# A minibinder against a DNA binding protein

The target was a DNA binding protein.

Target sequence: MAGPKPFNDTLVQLRYGELHDELTDAINEVVTKVASTQKAGKITLTLAFKSGKGGQIEIADELKVVLPKEEKGSTIMFATPEGNLTRQDPRQQTFEGIRSVDQELQARKDAEAPAALQVRAAAGGA

Starting binder: SYYPIPFRLPSDARRVRVRADFEDGVRVTRTLPYTPDLLRDILAMVRRNAAPNRGRPTLRVYRLSDNRFRIRVTYADGDSEDAYVRLRAVQ

A model of the two together, with the target as the first chain:
Amino acid sequence: MAGPKPFNDTLVQLRYGELHDELTDAINEVVTKVASTQKAGKITLTLAFKSGKGGQIEIADELKVVLPKEEKGSTIMFATPEGNLTRQDPRQQTFEGIRSVDQELQARKDAEAPAALQVRAAAGGA
Amino acid sequence: SYYPIPFRLPSDARRVRVRADFEDGVRVTRTLPYTPDLLRDILAMVRRNAAPNRGRPTLRVYRLSDNRFRIRVTYADGDSEDAYVRLRAVQ
């Protein structure tokens, strides 16, 4: 007479609702990432059933979430003759030679001044 | 008995919830029994969920804290990624 219990009723009982909550969060996270990246994501739930020594059924769950990765912008750097990396193109270096953070800050303030007597190439770019 | 992954459990805990976050965006969460084979079971979980079709990976375990690990997954092509593993005691 009674047919199979609806799966949702069983699902909400697993680990006292913790699996249901994990799936809810997983779907939200996957949908958000798929929408923002336009790349596919996936959720896989695996339920393993085995008989226990007392005749009970033990249920183990594994939840796998595959999120599409957001594209990260690349970092553009330039190689120096010494084999180091710098953010500034060495061929565009101006008057710098030896520069400190304070000197770069002052050069940017000077370059932003409306006074036309500026003629500074700033190591600091804007 | 002595476990290879020392880790404090409440006196009535028999299982751990294991979460692995792979750098490629895969996240796997599973409950495993707290036994002397726990490390082997964690590594099997990580291997099973590593990127498919790149051959059998080699795994190296680095312990970060009592319940956190970094597992370096090295593929046959020489590429690698880390899986960050966290453990939580459960009933």

All structures and outcomes here are a model's predictions, plausible but never checked by experiment.

## The binder's second strand

R27G in the binder, compared with the starting design, produced far looser predicted binding. Arg27, on the second strand, had formed a salt bridge with target Glu29 and met target Val65 through both packing and a backbone hydrogen bond. With glycine, the model found no reliable placement for the binder. Removing the side chain and making the strand more flexible may both have contributed.

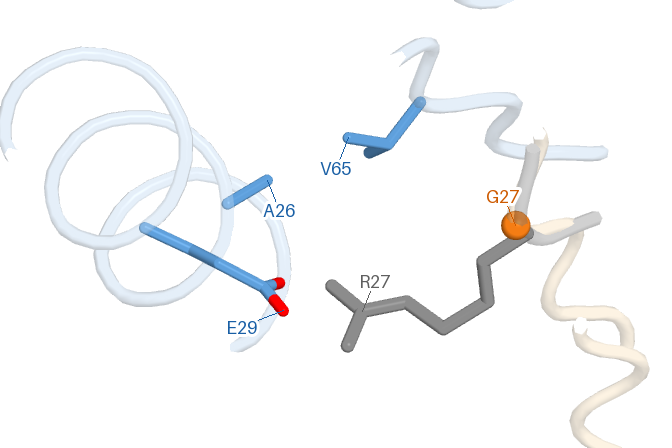
R27G beside target Ala26, Glu29 and Val65, with the old side chain in gray, the new residue in orange and the target's residues in blue. Only one of the repeated predictions is pictured each time, with dashes for its possible hydrogen bonds; the discussion ignores those that don't recur across predictions.

The R27Y variant's engagement with the target likely intensified. Tyrosine kept the contacts with target Val65 and replaced the salt bridge to target Glu29 with a hydrogen bond and packing. A broad ring with a polar tip apparently suited this partly nonpolar, partly charged surface. The variant became the working design.

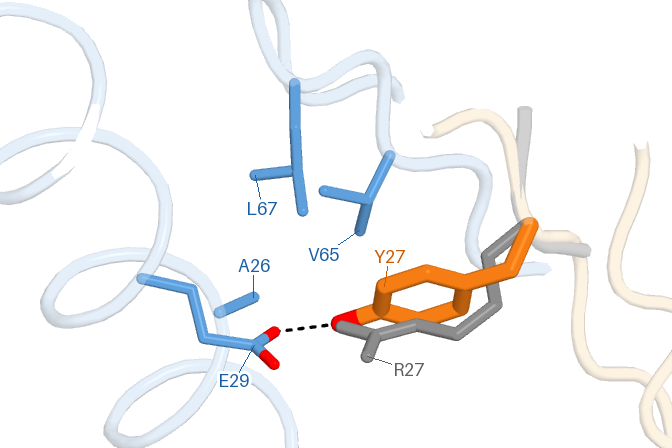
R27Y near target Ala26, Glu29, Val65 and Leu67, with the old binder laid onto the new pose.

One would expect the R30S variant to bind more tightly than the working design. Arg30 had made a salt bridge with target Glu62. Serine gave that up but still touched the glutamate, while binder Asn49 gained a hydrogen bond involving the backbone with target Lys64. A small polar residue may have let its neighbors settle more closely. R30S was carried forward.

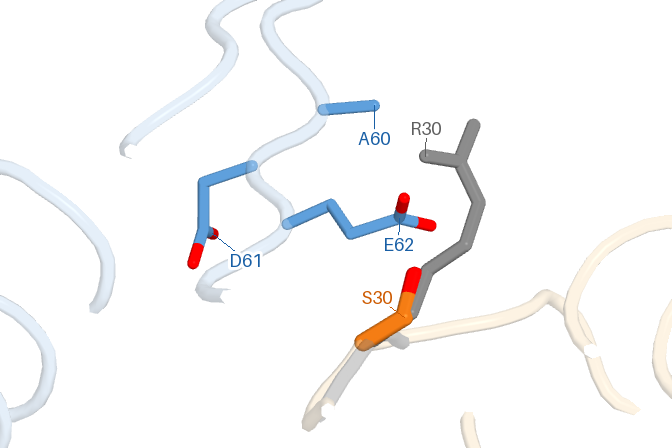
R30S beside target Ala60, Asp61 and Glu62.

T29I with R63Q produced about equivalent predicted binding. Ile29 kept threonine's backbone hydrogen bond to target Leu63 and added packing against target Glu22. Binder Thr31 gained hydrogen bonds to target Arg15 and Asp61, while binder position 63, on the third strand, had no lasting contact before or after. The extra contacts brought no evident benefit, and neither mutation was kept.

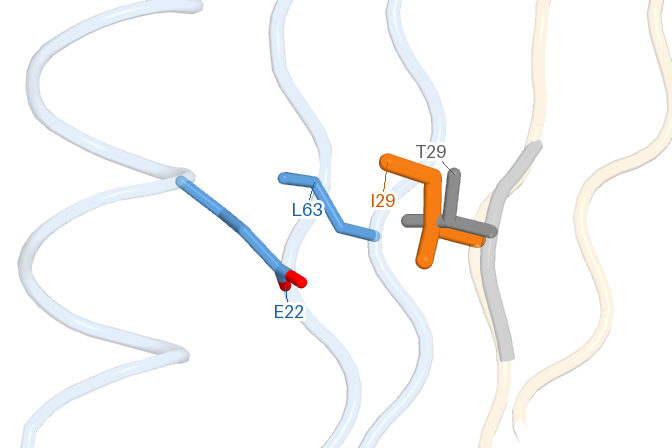
T29I beside target Glu22 and Leu63.

The V26T variant's hold on the target likely weakened. Val26 had rested against target Lys64 and Val66. Threonine reached only Lys64, and binder Gly25 lost its backbone hydrogen bond to target Leu67. The two side chains are similar in shape, so a hydroxyl in place of a methyl probably suited this nonpolar contact poorly. Valine stayed.

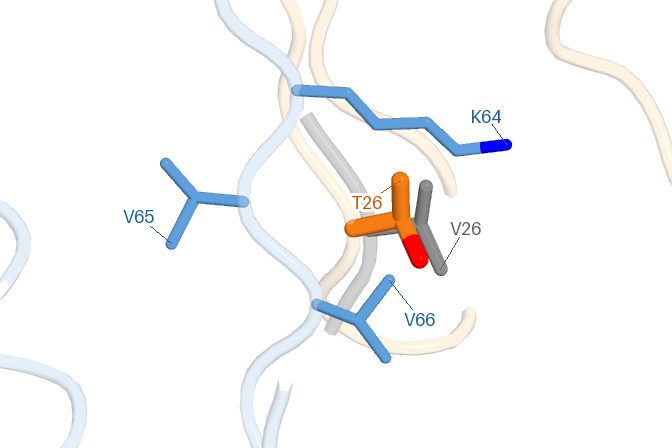
V26T beside target Lys64, Val65 and Val66.

## The second strand and its surroundings

One would expect the G25M variant to bind about as tightly as the working design. In the loop leading into the second strand, methionine preserved glycine's backbone hydrogen bond to target Leu67 and lay against that leucine and target Lys69. There was evidently room for a side chain, but no clear gain, so the working design was unchanged.

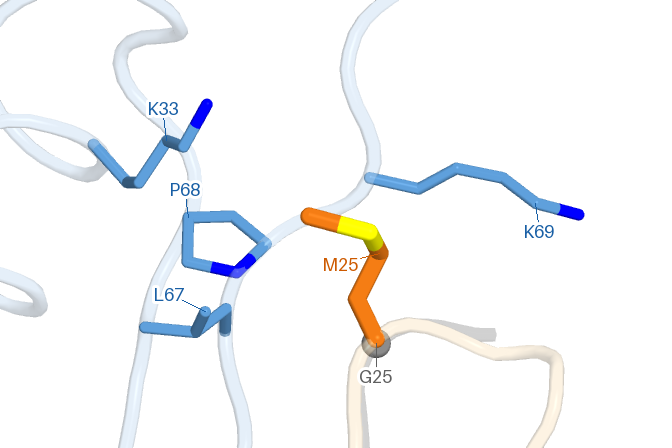
G25M near target Lys33, Leu67, Pro68 and Lys69.

Y27E with R88Y produced much looser predicted binding. Binder Glu27 kept the backbone bond to target Val65 and touched target Leu67, but put a negative charge near target Glu29, tyrosine's former hydrogen-bond partner. On the binder's fifth strand, Tyr88 made no lasting contact where arginine had formed salt bridges with target Glu18 and Glu22. Either change could have hurt on this acidic surface, and both were discarded.

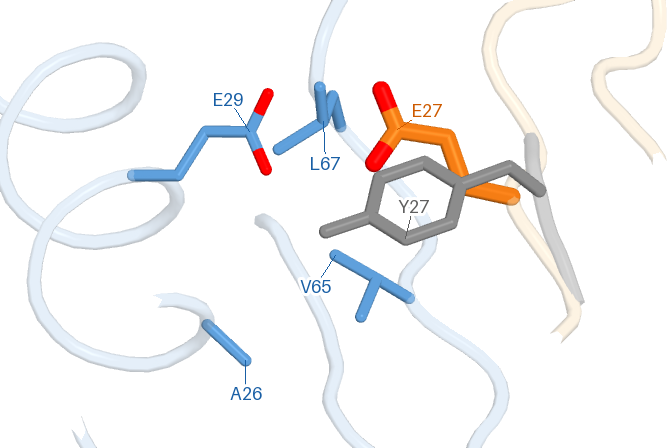
Y27E near target Ala26, Glu29, Val65 and Leu67.

With V26G and S30D together, engagement likely faded sharply. The model could not place this binder with confidence. Glycine removed the side chain that had met target Lys64 and Val66, and aspartate brought a negative charge to a position that had touched target Glu62. Both were plausible causes, and neither mutation was retained.

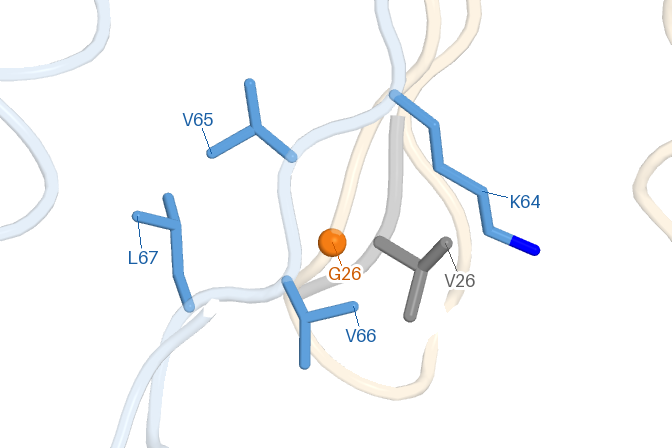
V26G near target Lys64, Val65, Val66 and Leu67.

One would expect the S30V variant to bind more weakly than the working design. Valine still touched target Glu62, but the binder shifted on the target. A branched, nonpolar side chain may have fitted less comfortably beside the carboxylate than serine, which was kept.

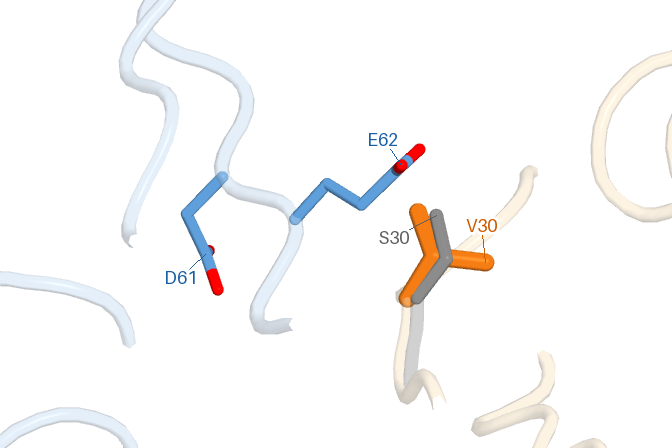
S30V beside target Asp61 and Glu62, with the old binder laid onto the new pose.

Y27F with M45L produced far looser predicted binding. Phe27 kept the contacts with target Val65 and touched target Leu67, but lost both the hydrogen bond and the packing with target Glu29. In the binder's first helix, Leu45 pressed against target Glu62, which methionine had only grazed. The missing hydroxyl was a reasonable suspect, though its effect could not be separated from the helix mutation. The pair was dropped.

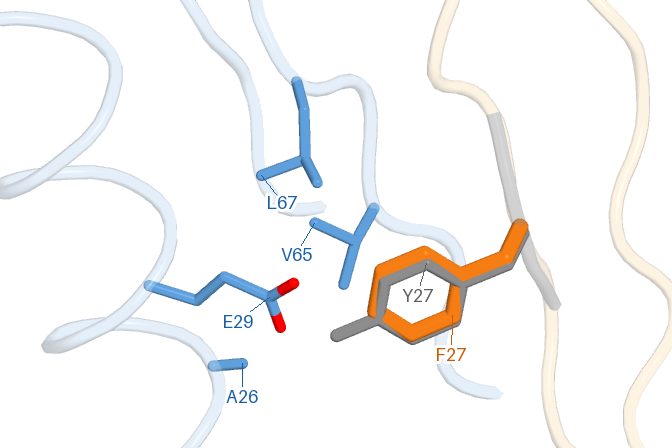
Y27F near target Ala26, Glu29, Val65 and Leu67.

## An outlying loop, the first helix and the fifth strand

The A76D variant's engagement likely faded. Neither alanine nor aspartate at this binder loop position made lasting contact with the target, so the contacts did not explain the result. Alanine remained.

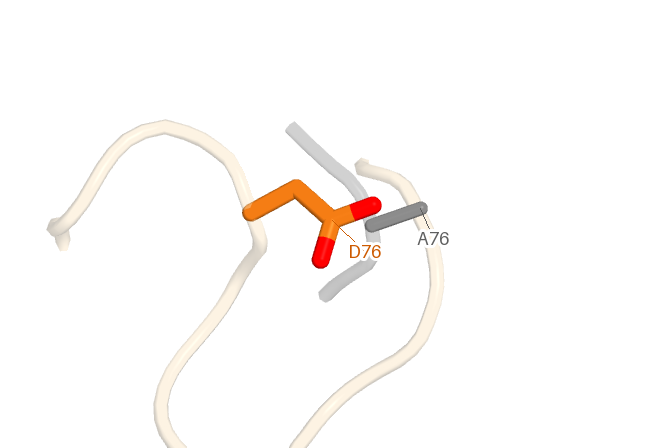
A76D, with no target residue close enough to be drawn.

One would expect the variant with R48H and R88H to bind more weakly than the working design. His48, in the first helix, only brushed target Glu62, with which arginine had formed a salt bridge. His88 lost the salt bridges to target Glu18 and Glu22. Histidine is shorter and mostly uncharged, which probably made it a poor substitute, though the cost at each site was unknown. Both arginines stayed.

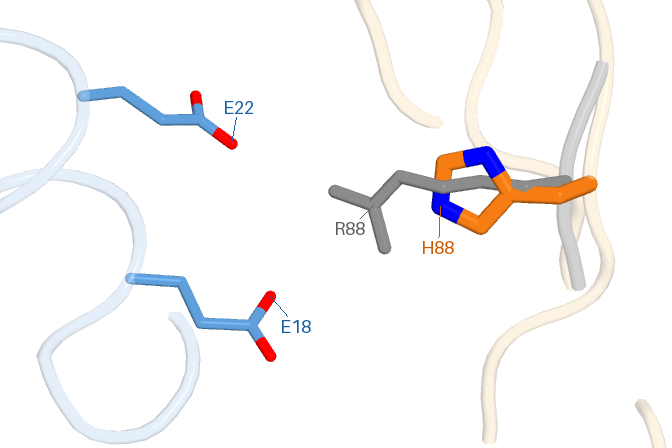
R88H near target Glu18 and Glu22.

## Side chains along the paired strands

V28M produced much looser predicted binding than the working design. Like valine, methionine lay against target Glu62 and Lys64, but the surrounding hydrogen bonds rearranged. Binder Asn49 lost its bond to Glu62 and traded its backbone bond with Lys64 for a side-chain one, while binder Ser30 gained a bond to the backbone of target Asp61. The longer side chain may have crowded this junction of strand and helix, and it was not kept.

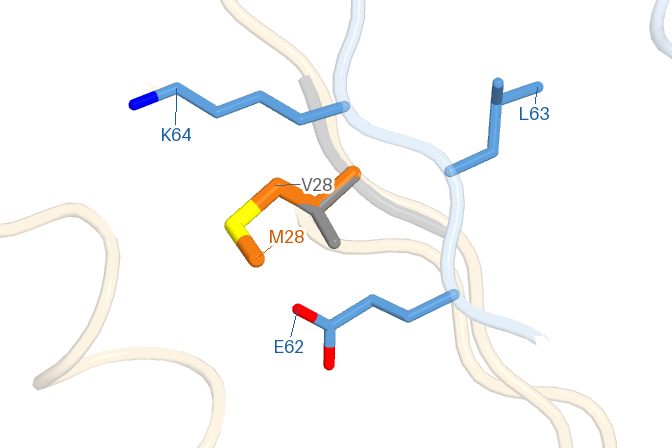
V28M beside target Glu62, Leu63 and Lys64.

The Y27H variant's grip on the target likely loosened. Histidine reproduced tyrosine's kinds of contact with target Glu29 and Val65, and binder Asn49 again swapped its backbone bond with target Lys64 for a side-chain one. These contacts did not clearly explain the loss, although a smaller ring might cover the surface less well. Tyrosine stayed.

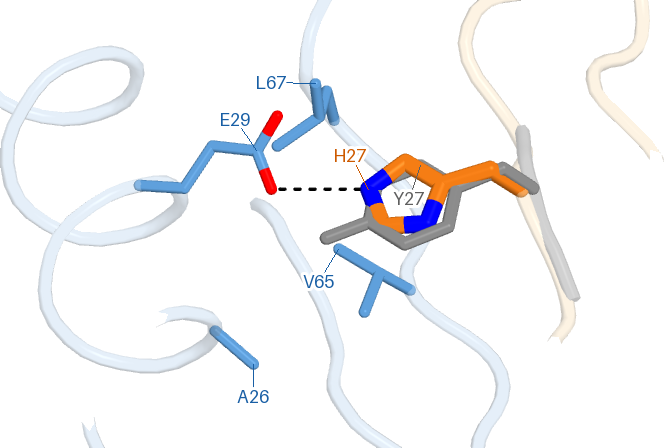
Y27H near target Ala26, Glu29, Val65 and Leu67.

One would expect the variant with G25M and T29L to bind more tightly than the working design. Met25 again lay against target Leu67 and Lys69. Leu29 kept the backbone bond to target Leu63 and added side-chain contact with it and with target Glu22, while binder Thr31 gained a backbone bond to target Asp61. Since G25M alone had changed little, leucine probably made the difference, alone or together with methionine. Unlike isoleucine earlier, it also nestled against Leu63. Both mutations joined the working design.

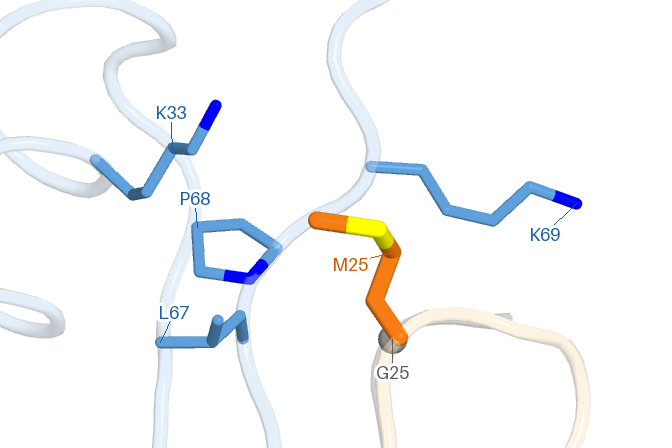
G25M near target Lys33, Leu67, Pro68 and Lys69.

## Charged contacts around the paired strands

R17Y with T31Q produced looser predicted binding. Arg17, on the binder's first strand, had formed salt bridges with target Glu22 and Asp61 and a hydrogen bond to the Asp61 backbone. Tyrosine instead touched target Arg15 and hydrogen-bonded to target Glu18. Gln31 touched Arg15 but lost threonine's backbone bond to Asp61, and binder Arg88 lost its salt bridge with Glu18. These losses apparently outweighed the relief of like charges near Arg15, and neither mutation was kept.

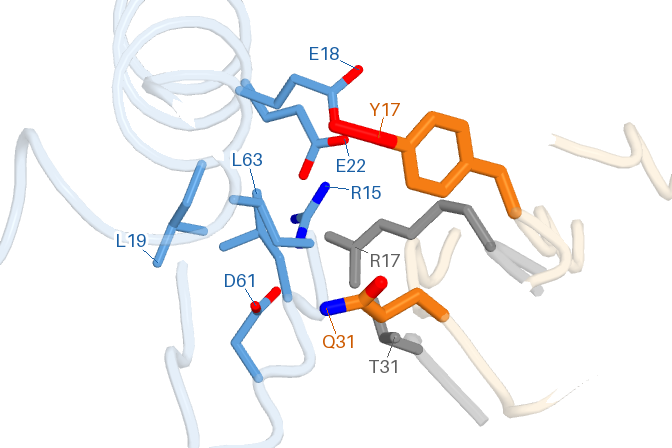
R17Y and T31Q among target Arg15, Glu18, Leu19, Glu22, Asp61 and Leu63.

The R48V variant's engagement likely fell steeply. Valine could not replace the salt bridge from the binder's helix to target Glu62, and no dependable arrangement of the complex emerged. This single mutation suggested that a long, positive side chain mattered here, so arginine remained.

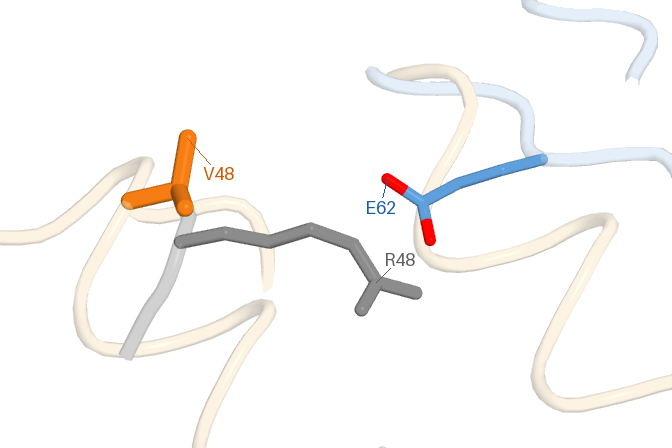
R48V near target Glu62, with the variant laid onto the earlier design's pose.

One would expect the D24W variant to bind far more weakly than the working design. Asp24, in the loop before the second strand, had lain against target Lys69 and formed a salt bridge with it. With tryptophan, the binder's position became uncertain. Lost charge, added bulk or an altered turn could each have been responsible. Aspartate stayed.

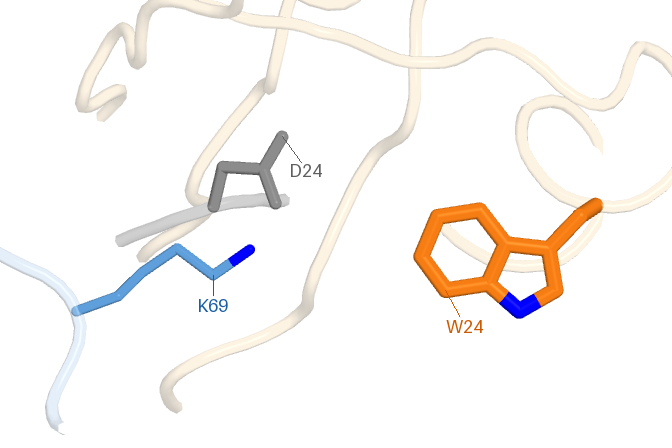
D24W near target Lys69, with the variant laid onto the earlier design's pose.

D24K in the binder produced far looser predicted binding. It replaced the acidic partner of target Lys69 with a like charge, and the model could not settle on a trustworthy complex. Both substitutions here had removed the carboxylate, suggesting that it helped secure this end of the interface. The mutation was not adopted.

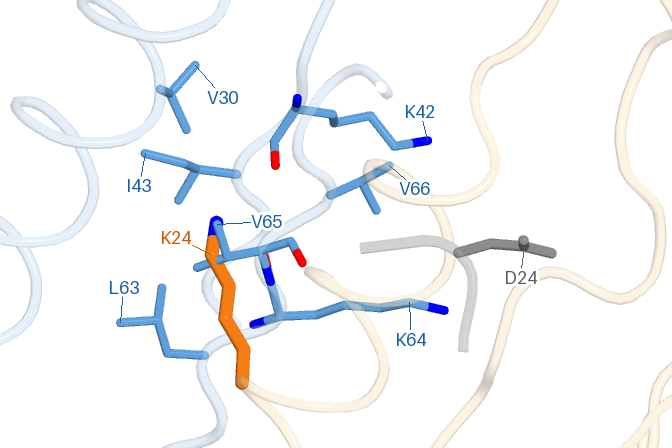
D24K, with the variant laid onto the earlier design's pose and target Val30, Lys42, Ile43 and Leu63 through Val66 drawn.

## What the target wants from a binder

The best design carried G25M, R27Y, T29L and R30S. It was predicted to bind far more tightly than the starting design, with a confidently modelled interface.

Final binder: SYYPIPFRLPSDARRVRVRADFEDMVYVLSTLPYTPDLLRDILAMVRRNAAPNRGRPTLRVYRLSDNRFRIRVTYADGDSEDAYVRLRAVQ

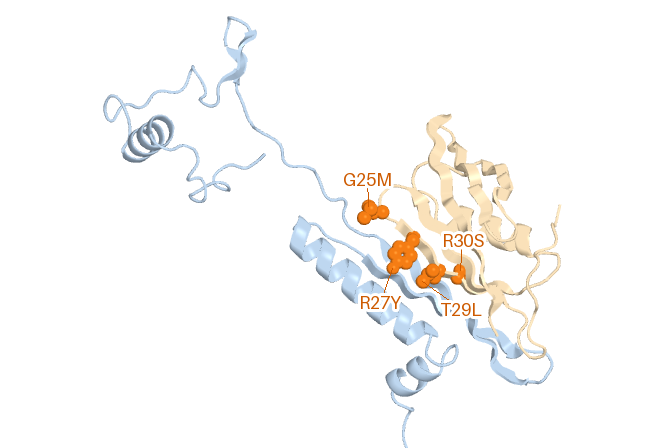
The final complex, with the target in pale blue, the binder in pale orange and the side chains that differ from the start as orange spheres.

The predictions favored a binder strand running alongside the target's, with backbone hydrogen bonds from binder positions 25, 27, 29 and 31 to target Leu67, Val65, Leu63 and Asp61. Along it, they preferred compact, nonpolar valines at 26 and 28, tyrosine at 27 to meet both target Glu29 and Val65, and small, polar serine at 30 beside target Glu62. Leucine at 29 was favored in company with methionine at 25.

Around that strand, the predictions favored complementary charges: binder Asp24 for target Lys69, Arg48 for target Glu62 and, on the evidence of paired mutations only, Arg17 and Arg88 for the acidic patch of target Glu18, Glu22 and Asp61.

They argued against removing those charges, placing glycine in the strand, or putting acids beside target Glu29 or Glu62, although the acids were tried only in pairs. Threonine at binder position 26, histidine at 27, methionine at 28 and valine at 30 were also disfavored, as was aspartate at 76, away from the interface.